Engineer: The target is a bAvd-like domain-containing protein from the Patescibacteria group: MRFPRLSRYTLGARIDGLFVETIELLLLAGYASKDQKASIVARASTKLDVLKFFLQIAWEIKCLDNSVYARIATPLVEVGRMLGGWRKQLQTTAPPTDAGGAMR

The starting design is a 69-residue minibinder: MNSKDDKKKDKEEKTLIKLIKIMLKILAAFFASNPGSNPGDEPILLKILEKLLELFEEAMKAFKKYFKD

Where does it sit?

Analyst: On a largely helical surface. The binder's second helix runs from target Trp86 and Met82, past Ile23 and Phe19, to Arg8. Its first helix covers target Val20, Leu27 and Tyr31. All structures and binding effects here are model predictions, not experimental findings.

Engineer: What does Leu45→Phe/Leu49→Phe/Leu55→Val do?

Analyst: Computed binding goes down sharply, with no reliable placement for the binder. All three leucines are in the second helix: Leu45 lies against target Leu26 and Trp86, Leu49 against Ile23, Leu26 and Leu27, and Leu55 against Phe19, Pro75 and Leu76. The replacements remain hydrophobic, so shape may be the problem.

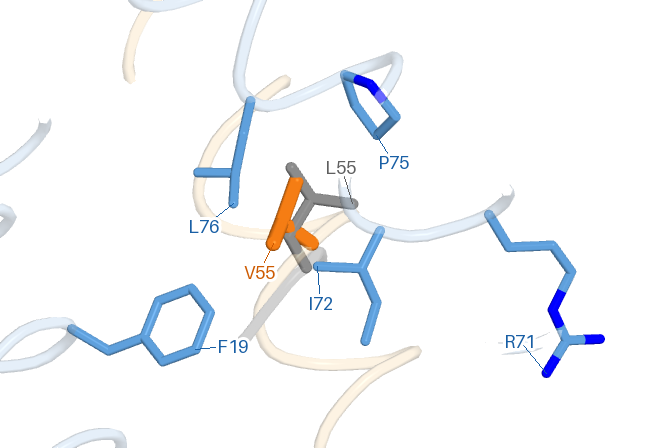
Leu55→Val near target Phe19, Pro75 and Leu76, with the old side chain gray, the new one orange and target residues blue. The close-ups each come from a single predicted structure, whose polar contacts are dashed; the text counts only contacts that most of the models share.

Engineer: And Phe30→Tyr/Leu45→Tyr/Phe63→Leu?

Analyst: It is predicted to be very damaging, and the binding geometry becomes uncertain. Binder Phe30 normally meets target Tyr31, while Phe63 covers target Gly12, Ile15, Ala58 and Leu64. Leucine might underfill that patch, or tyrosine crowd position 45.

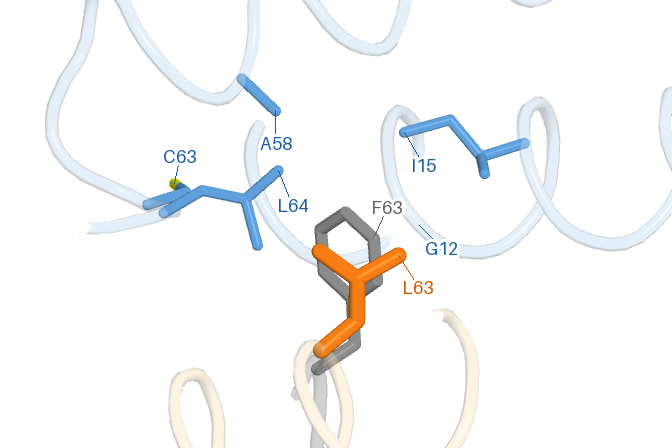
Phe63→Leu beside target Gly12, Ile15, Ala58 and Leu64.

Engineer: How about Leu53→Ile/Ala59→Ser/Tyr66→Met?

Analyst: Predicted affinity is higher, making this the best design so far. In the second helix, Ile53 still grazes target Ile23 and Ser59 stays against Phe19. Met66 keeps target Cys63 but gives up tyrosine's packing with Arg8 and Leu64 and its hydrogen bond to the Asp65 backbone. These contacts don't explain the gain.

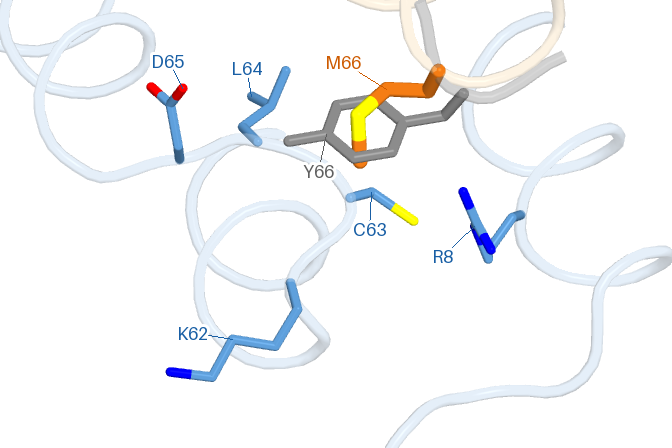
Tyr66→Met with target Arg8, Cys63, Leu64 and Asp65.

Engineer: Building on that, what about Leu16→Ala/Phe56→Leu/Ser59→Arg?

Analyst: This is predicted to destabilize the complex severely, leaving no dependable pose. Binder Leu16 only brushes target Val20, but Phe56 spans Asp16, Phe19 and Val20. Losing that ring, or forcing a long, charged arginine against target Phe19, could disrupt the middle of the interface.

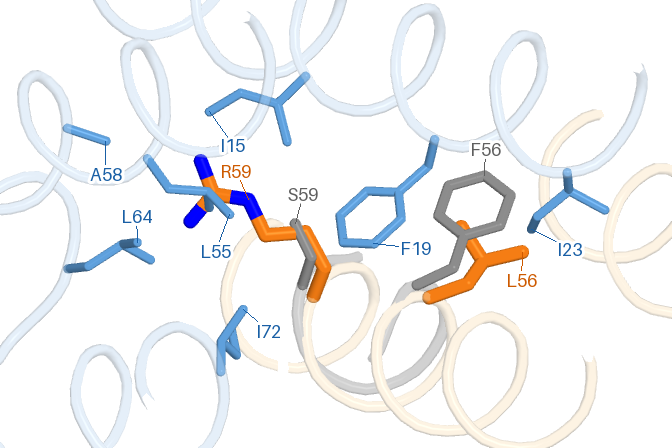
Phe56→Leu/Ser59→Arg laid onto the earlier pose, near target Ile15, Phe19 and Ile23.

Engineer: What happens with Phe30→Tyr/Asp41→Glu/Leu45→Asn?

Analyst: Computed binding falls steeply, again without a trustworthy pose. Binder Asp41, in the loop, and Leu45 both rest against target Trp86 beforehand. A small, polar asparagine may cover that ring poorly, though its effect isn't isolated.

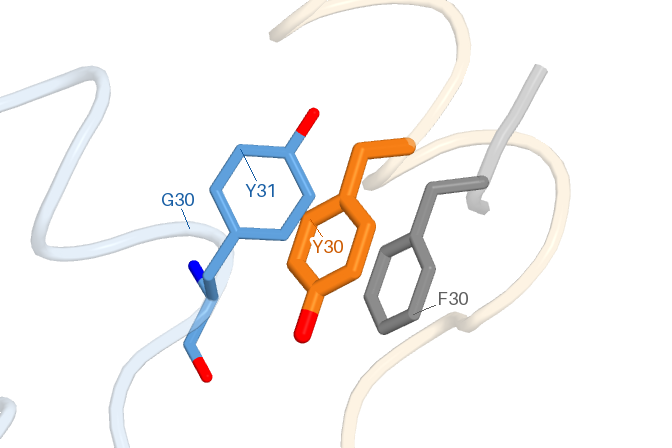
Phe30→Tyr laid onto the earlier pose, beside target Gly30 and Tyr31.

Engineer: And Phe31→Arg/Leu49→Gln/Phe67→Arg?

Analyst: Predicted affinity is much lower, and the binder sits differently. Its residue 31 leaves target Gly30 for a salt bridge with Asp16. Gln49 loses leucine's hydrophobic partners, and Arg67 loses phenylalanine's hold on target Arg8 and Tyr9. The new charge pair seems a poor substitute for that packing.

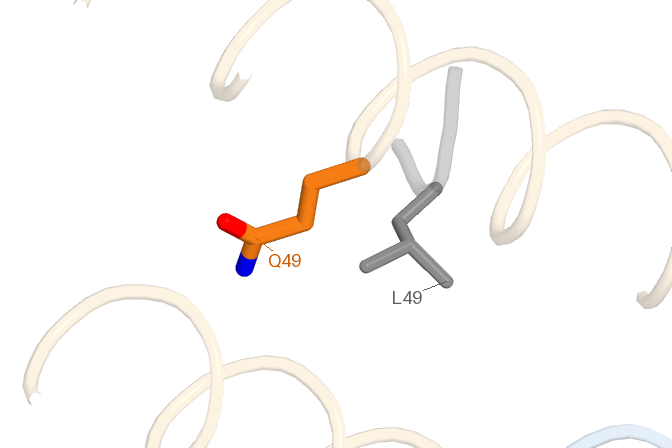
Leu49→Gln, with the old binder laid onto the new pose and no target residue close enough to draw.

Engineer: What comes of Asp5→Glu/Ile20→Tyr/Met60→Leu?

Analyst: It is predicted to be advantageous and becomes the best design so far. In the first helix, Ile20 hardly reaches target Ile23, whereas Tyr20 packs against Ile23 and Glu24 and hydrogen-bonds to Glu24. Binder Glu5 stays off the interface, and Leu60 still just skims target Asp16. Binder Ile53 settles against target Ile23, although a backbone hydrogen bond to Tyr31 and binder Leu52's contact with Phe19 disappear. Tyrosine is the likeliest contributor, its ring and hydroxyl suiting a partly polar surface.

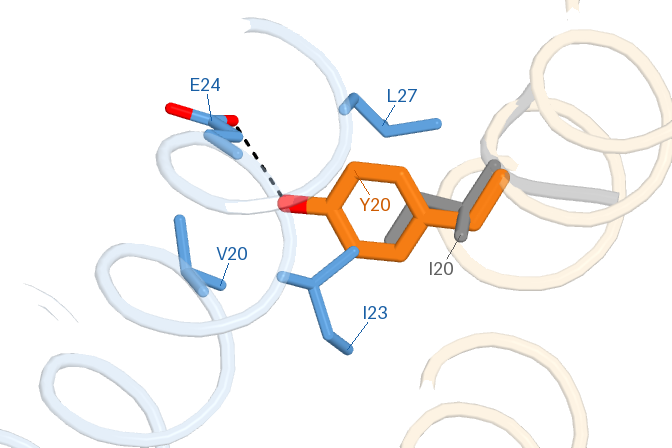
Ile20→Tyr among target Val20, Ile23, Glu24 and Leu27.

Engineer: From there, Leu16→Trp/Leu49→Val?

Analyst: Computed binding goes down a long way. Binder Trp16 merely brushes target Glu24 instead of Val20. The shorter Val49 keeps target Leu26 and Leu27 but no longer reaches Ile23, which suggests that length matters here.

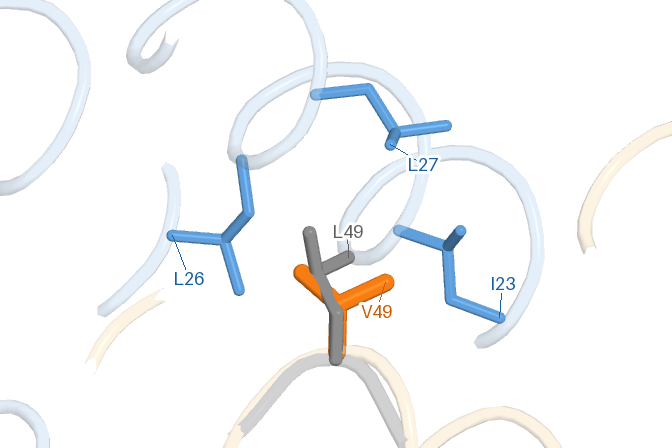
Leu49→Val facing target Ile23, Leu26 and Leu27.

Engineer: How does Lys9→Gln/Leu24→Asn/Ile53→Phe fare?

Analyst: The step is predicted to be highly damaging. Binder residues 9 and 24 lose faint contacts with target Tyr9 and Leu27. Phe53 still meets target Ile23, but binder Tyr20 loses both that residue and its hydrogen bond to Glu24. The larger ring may be displacing the tyrosine.

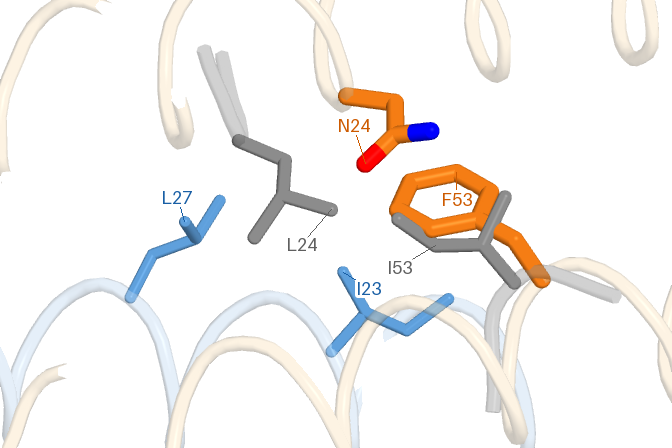
Ile53→Phe/Leu24→Asn near target Ile23 and Leu27.

Engineer: What about Tyr20→Asp/Ile26→Lys/Phe30→Leu?

Analyst: Predicted affinity is far lower. Binder Leu30 keeps target Tyr31, while Lys26 loses a marginal contact with it. Asp20 retains none of tyrosine's interactions, plausibly because it is short and shares the charge of target Glu24.

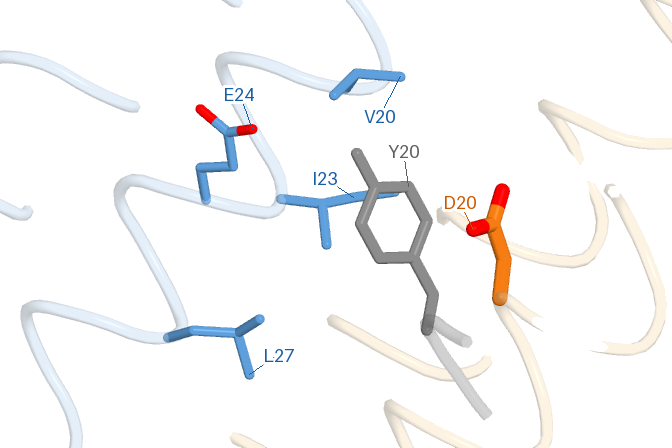
Tyr20→Asp with target Val20, Ile23, Glu24 and Leu27.

Engineer: And Glu13→Tyr/Leu49→Arg?

Analyst: It is predicted to destabilize the complex greatly, and no clear pose emerges. Replacing binder Glu13 removes a like charge near target Asp16, but arginine at 49 would put a charge among target Ile23, Leu26 and Leu27, probably at a much greater cost.

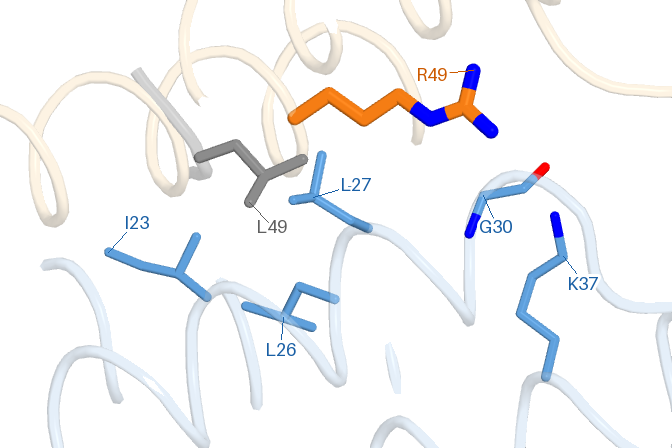
Leu49→Arg laid onto the earlier pose, near target Ile23, Leu26 and Leu27.

Engineer: What does Leu49→Glu/Asp69→Ser give?

Analyst: A large drop in computed binding, with the binder's position unresolved. Its terminal Asp69 has only a glancing contact with target Arg8, so suspicion falls on Glu49. That hydrophobic patch appears to suit neither charge.

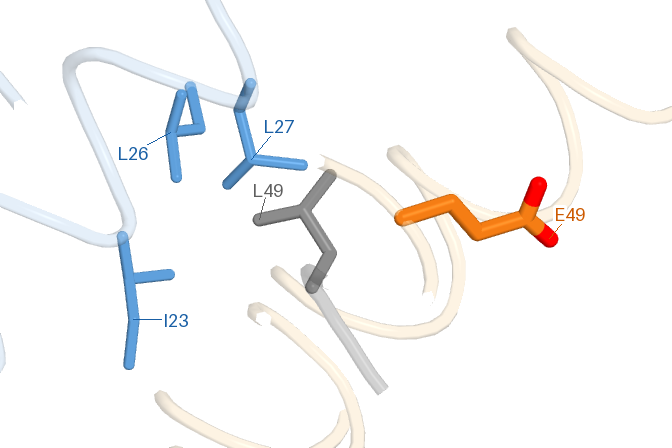
Leu49→Glu laid onto the earlier pose, facing target Ile23, Leu26 and Leu27.

Engineer: How about Asp41→Glu/Leu45→His?

Analyst: The pair is predicted to be tolerated, with little change, and isn't carried forward. Binder His45 keeps target Trp86, adds Ala29, and hydrogen-bonds to the Leu26 backbone where leucine simply packed. Glu41 trades aspartate's hydrogen bond and packing with Trp86 for a salt bridge to target Lys37. Gains and losses may cancel.

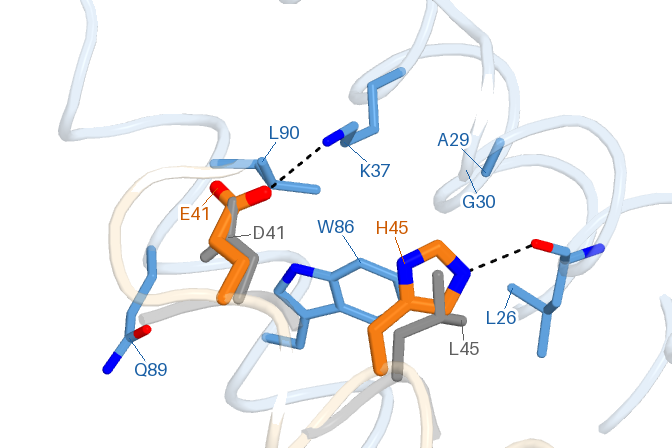
Leu45→His/Asp41→Glu near target Leu26, Ala29, Lys37 and Trp86.

Engineer: And Tyr20→Asp/Ile48→Val?

Analyst: Computed binding goes down markedly. Binder Val48 preserves isoleucine's contacts with target Met82 and Leu83. Asp20 again loses Ile23 and Glu24, and binder Met23 comes away from target Leu27. The repeated pattern points toward the aspartate, without clearing the valine.

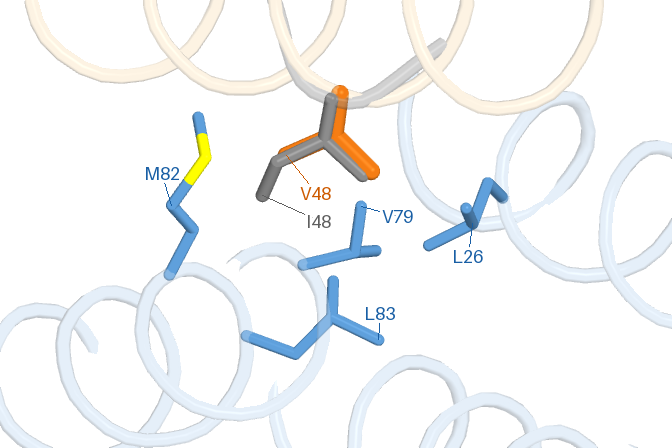
Ile48→Val beside target Val79, Met82 and Leu83.

Engineer: What happens with Leu27→Phe/Leu45→Ala/Leu60→Gln?

Analyst: Predicted affinity is substantially lower. Binder Phe27 keeps target Tyr31 but exchanges Gly30 for Leu27, while Gln60 remains peripheral. Ala45 still touches target Trp86 but loses Leu26, perhaps leaving a gap.

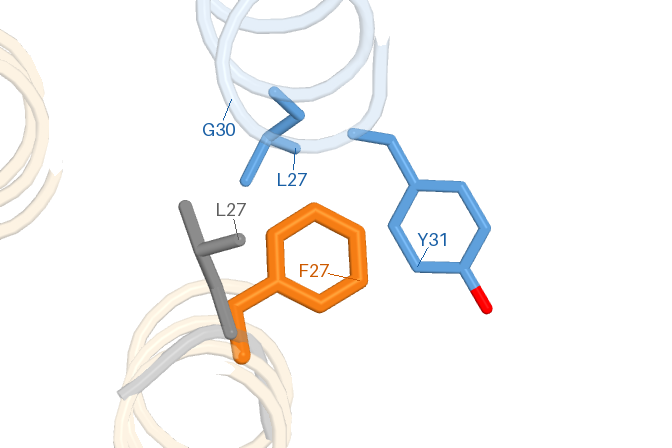
Leu27→Phe against target Leu27, Gly30 and Tyr31.

Engineer: And Met23→Arg/Leu45→His?

Analyst: This is predicted to stabilize the complex, giving a new best design so far. Binder Arg23 keeps methionine's packing against target Leu27 and adds a salt bridge to Glu24. His45 again bonds to the target Leu26 backbone and meets Ala29 and Trp86. Binder Tyr20 also gains target Leu27, and Ile48 gains Trp86. Histidine made little difference when paired with Glu41, so the gain may come from arginine, from histidine with Asp41 retained, or both.

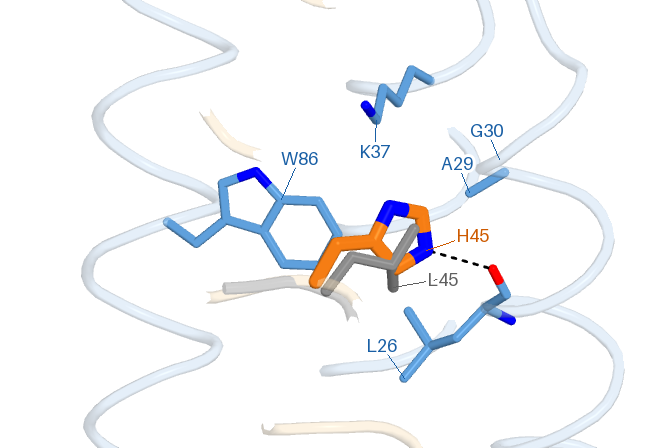
Leu45→His among target Leu26, Ala29, Lys37 and Trp86.

Engineer: On that background, Ile26→Phe/Leu55→Lys?

Analyst: Computed binding drops heavily, and the pose shifts. Binder Phe26 loses a light contact with target Tyr31. Lys55 abandons target Phe19, Pro75 and Leu76 for Glu78 and Met82, as though its charge were avoiding the hydrophobic patch. Binder His45 finds new partners, but Arg23's salt bridge breaks.

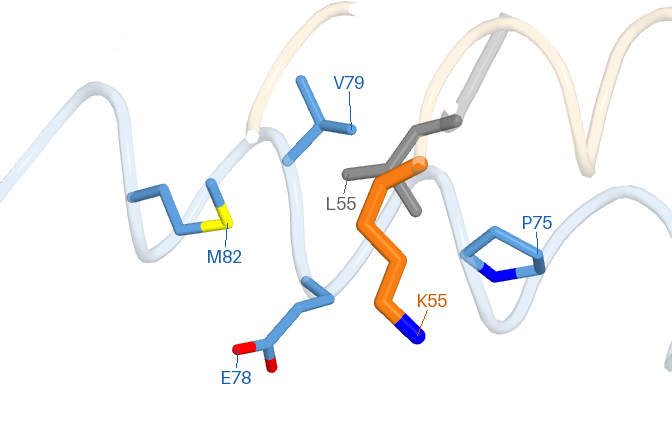
Leu55→Lys, with the old binder laid onto the new pose, near target Glu78, Val79 and Met82.

Engineer: What about Phe30→Tyr/Leu55→Ala/Ala62→Glu?

Analyst: Predicted affinity is essentially unchanged, so these mutations aren't kept. Binder Tyr30 still meets target Tyr31, and Ala55 retains Phe19 and Leu76 but loses Pro75. Where alanine only grazed the target, Glu62 packs against Val68 and forms a salt bridge with Arg71, possibly compensating. Tyr30's presence here suggests that its companions drove the earlier losses.

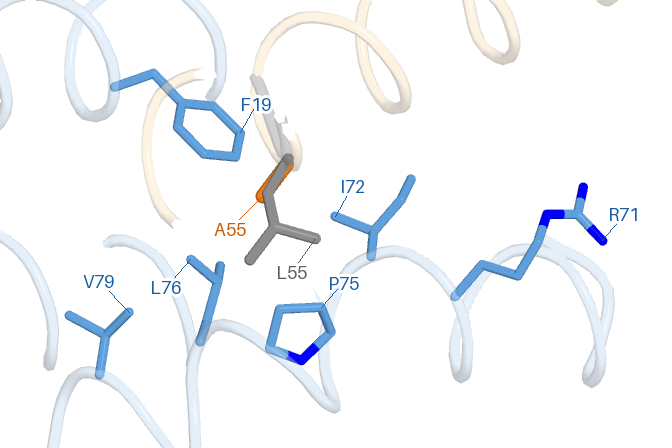
Leu55→Ala near target Phe19, Pro75 and Leu76.

Engineer: Which design is best overall?

Analyst: The one carrying Asp5→Glu/Ile20→Tyr/Met23→Arg/Leu45→His/Leu53→Ile/Ala59→Ser/Met60→Leu/Tyr66→Met. Its predicted affinity is far higher than the starting design's, and its interface is confidently modelled: MNSKEDKKKDKEEKTLIKLYKIRLKILAAFFASNPGSNPGDEPIHLKILEKLIELFEESLKAFKKMFKD

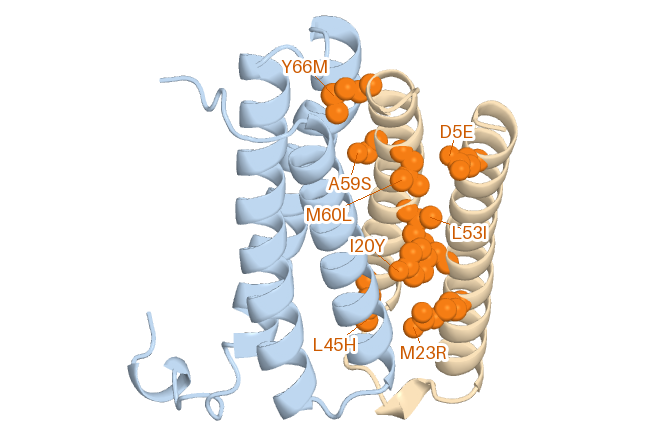
The final complex, target pale blue and binder pale orange, with side chains that differ from the start as orange spheres.

Engineer: So what does this target want from a binder?

Analyst: The predictions favor a hydrophobic second helix with well-placed polar partners around it, though the mutations came in groups and individual roles are inferred. Binder Leu49 belongs against target Ile23, Leu26 and Leu27: every variant replacing it fares much worse. Ile48 and Leu52 continue that surface, and the rings of Phe56, Phe63 and Phe67 cover the stretch from target Phe19 to Arg8. Position 55 takes leucine, or alanine in one combination, while variants with valine or lysine do poorly.

Around target Glu24, the predictions favor binder Tyr20 and Arg23, which each combine packing with a polar bond. Near target Trp86, they favor Asp41 with His45, whose ring packs while bonding to the target backbone. They argue against charge at 49 or 55, aspartate at 20, and extra bulk at 53 or 59.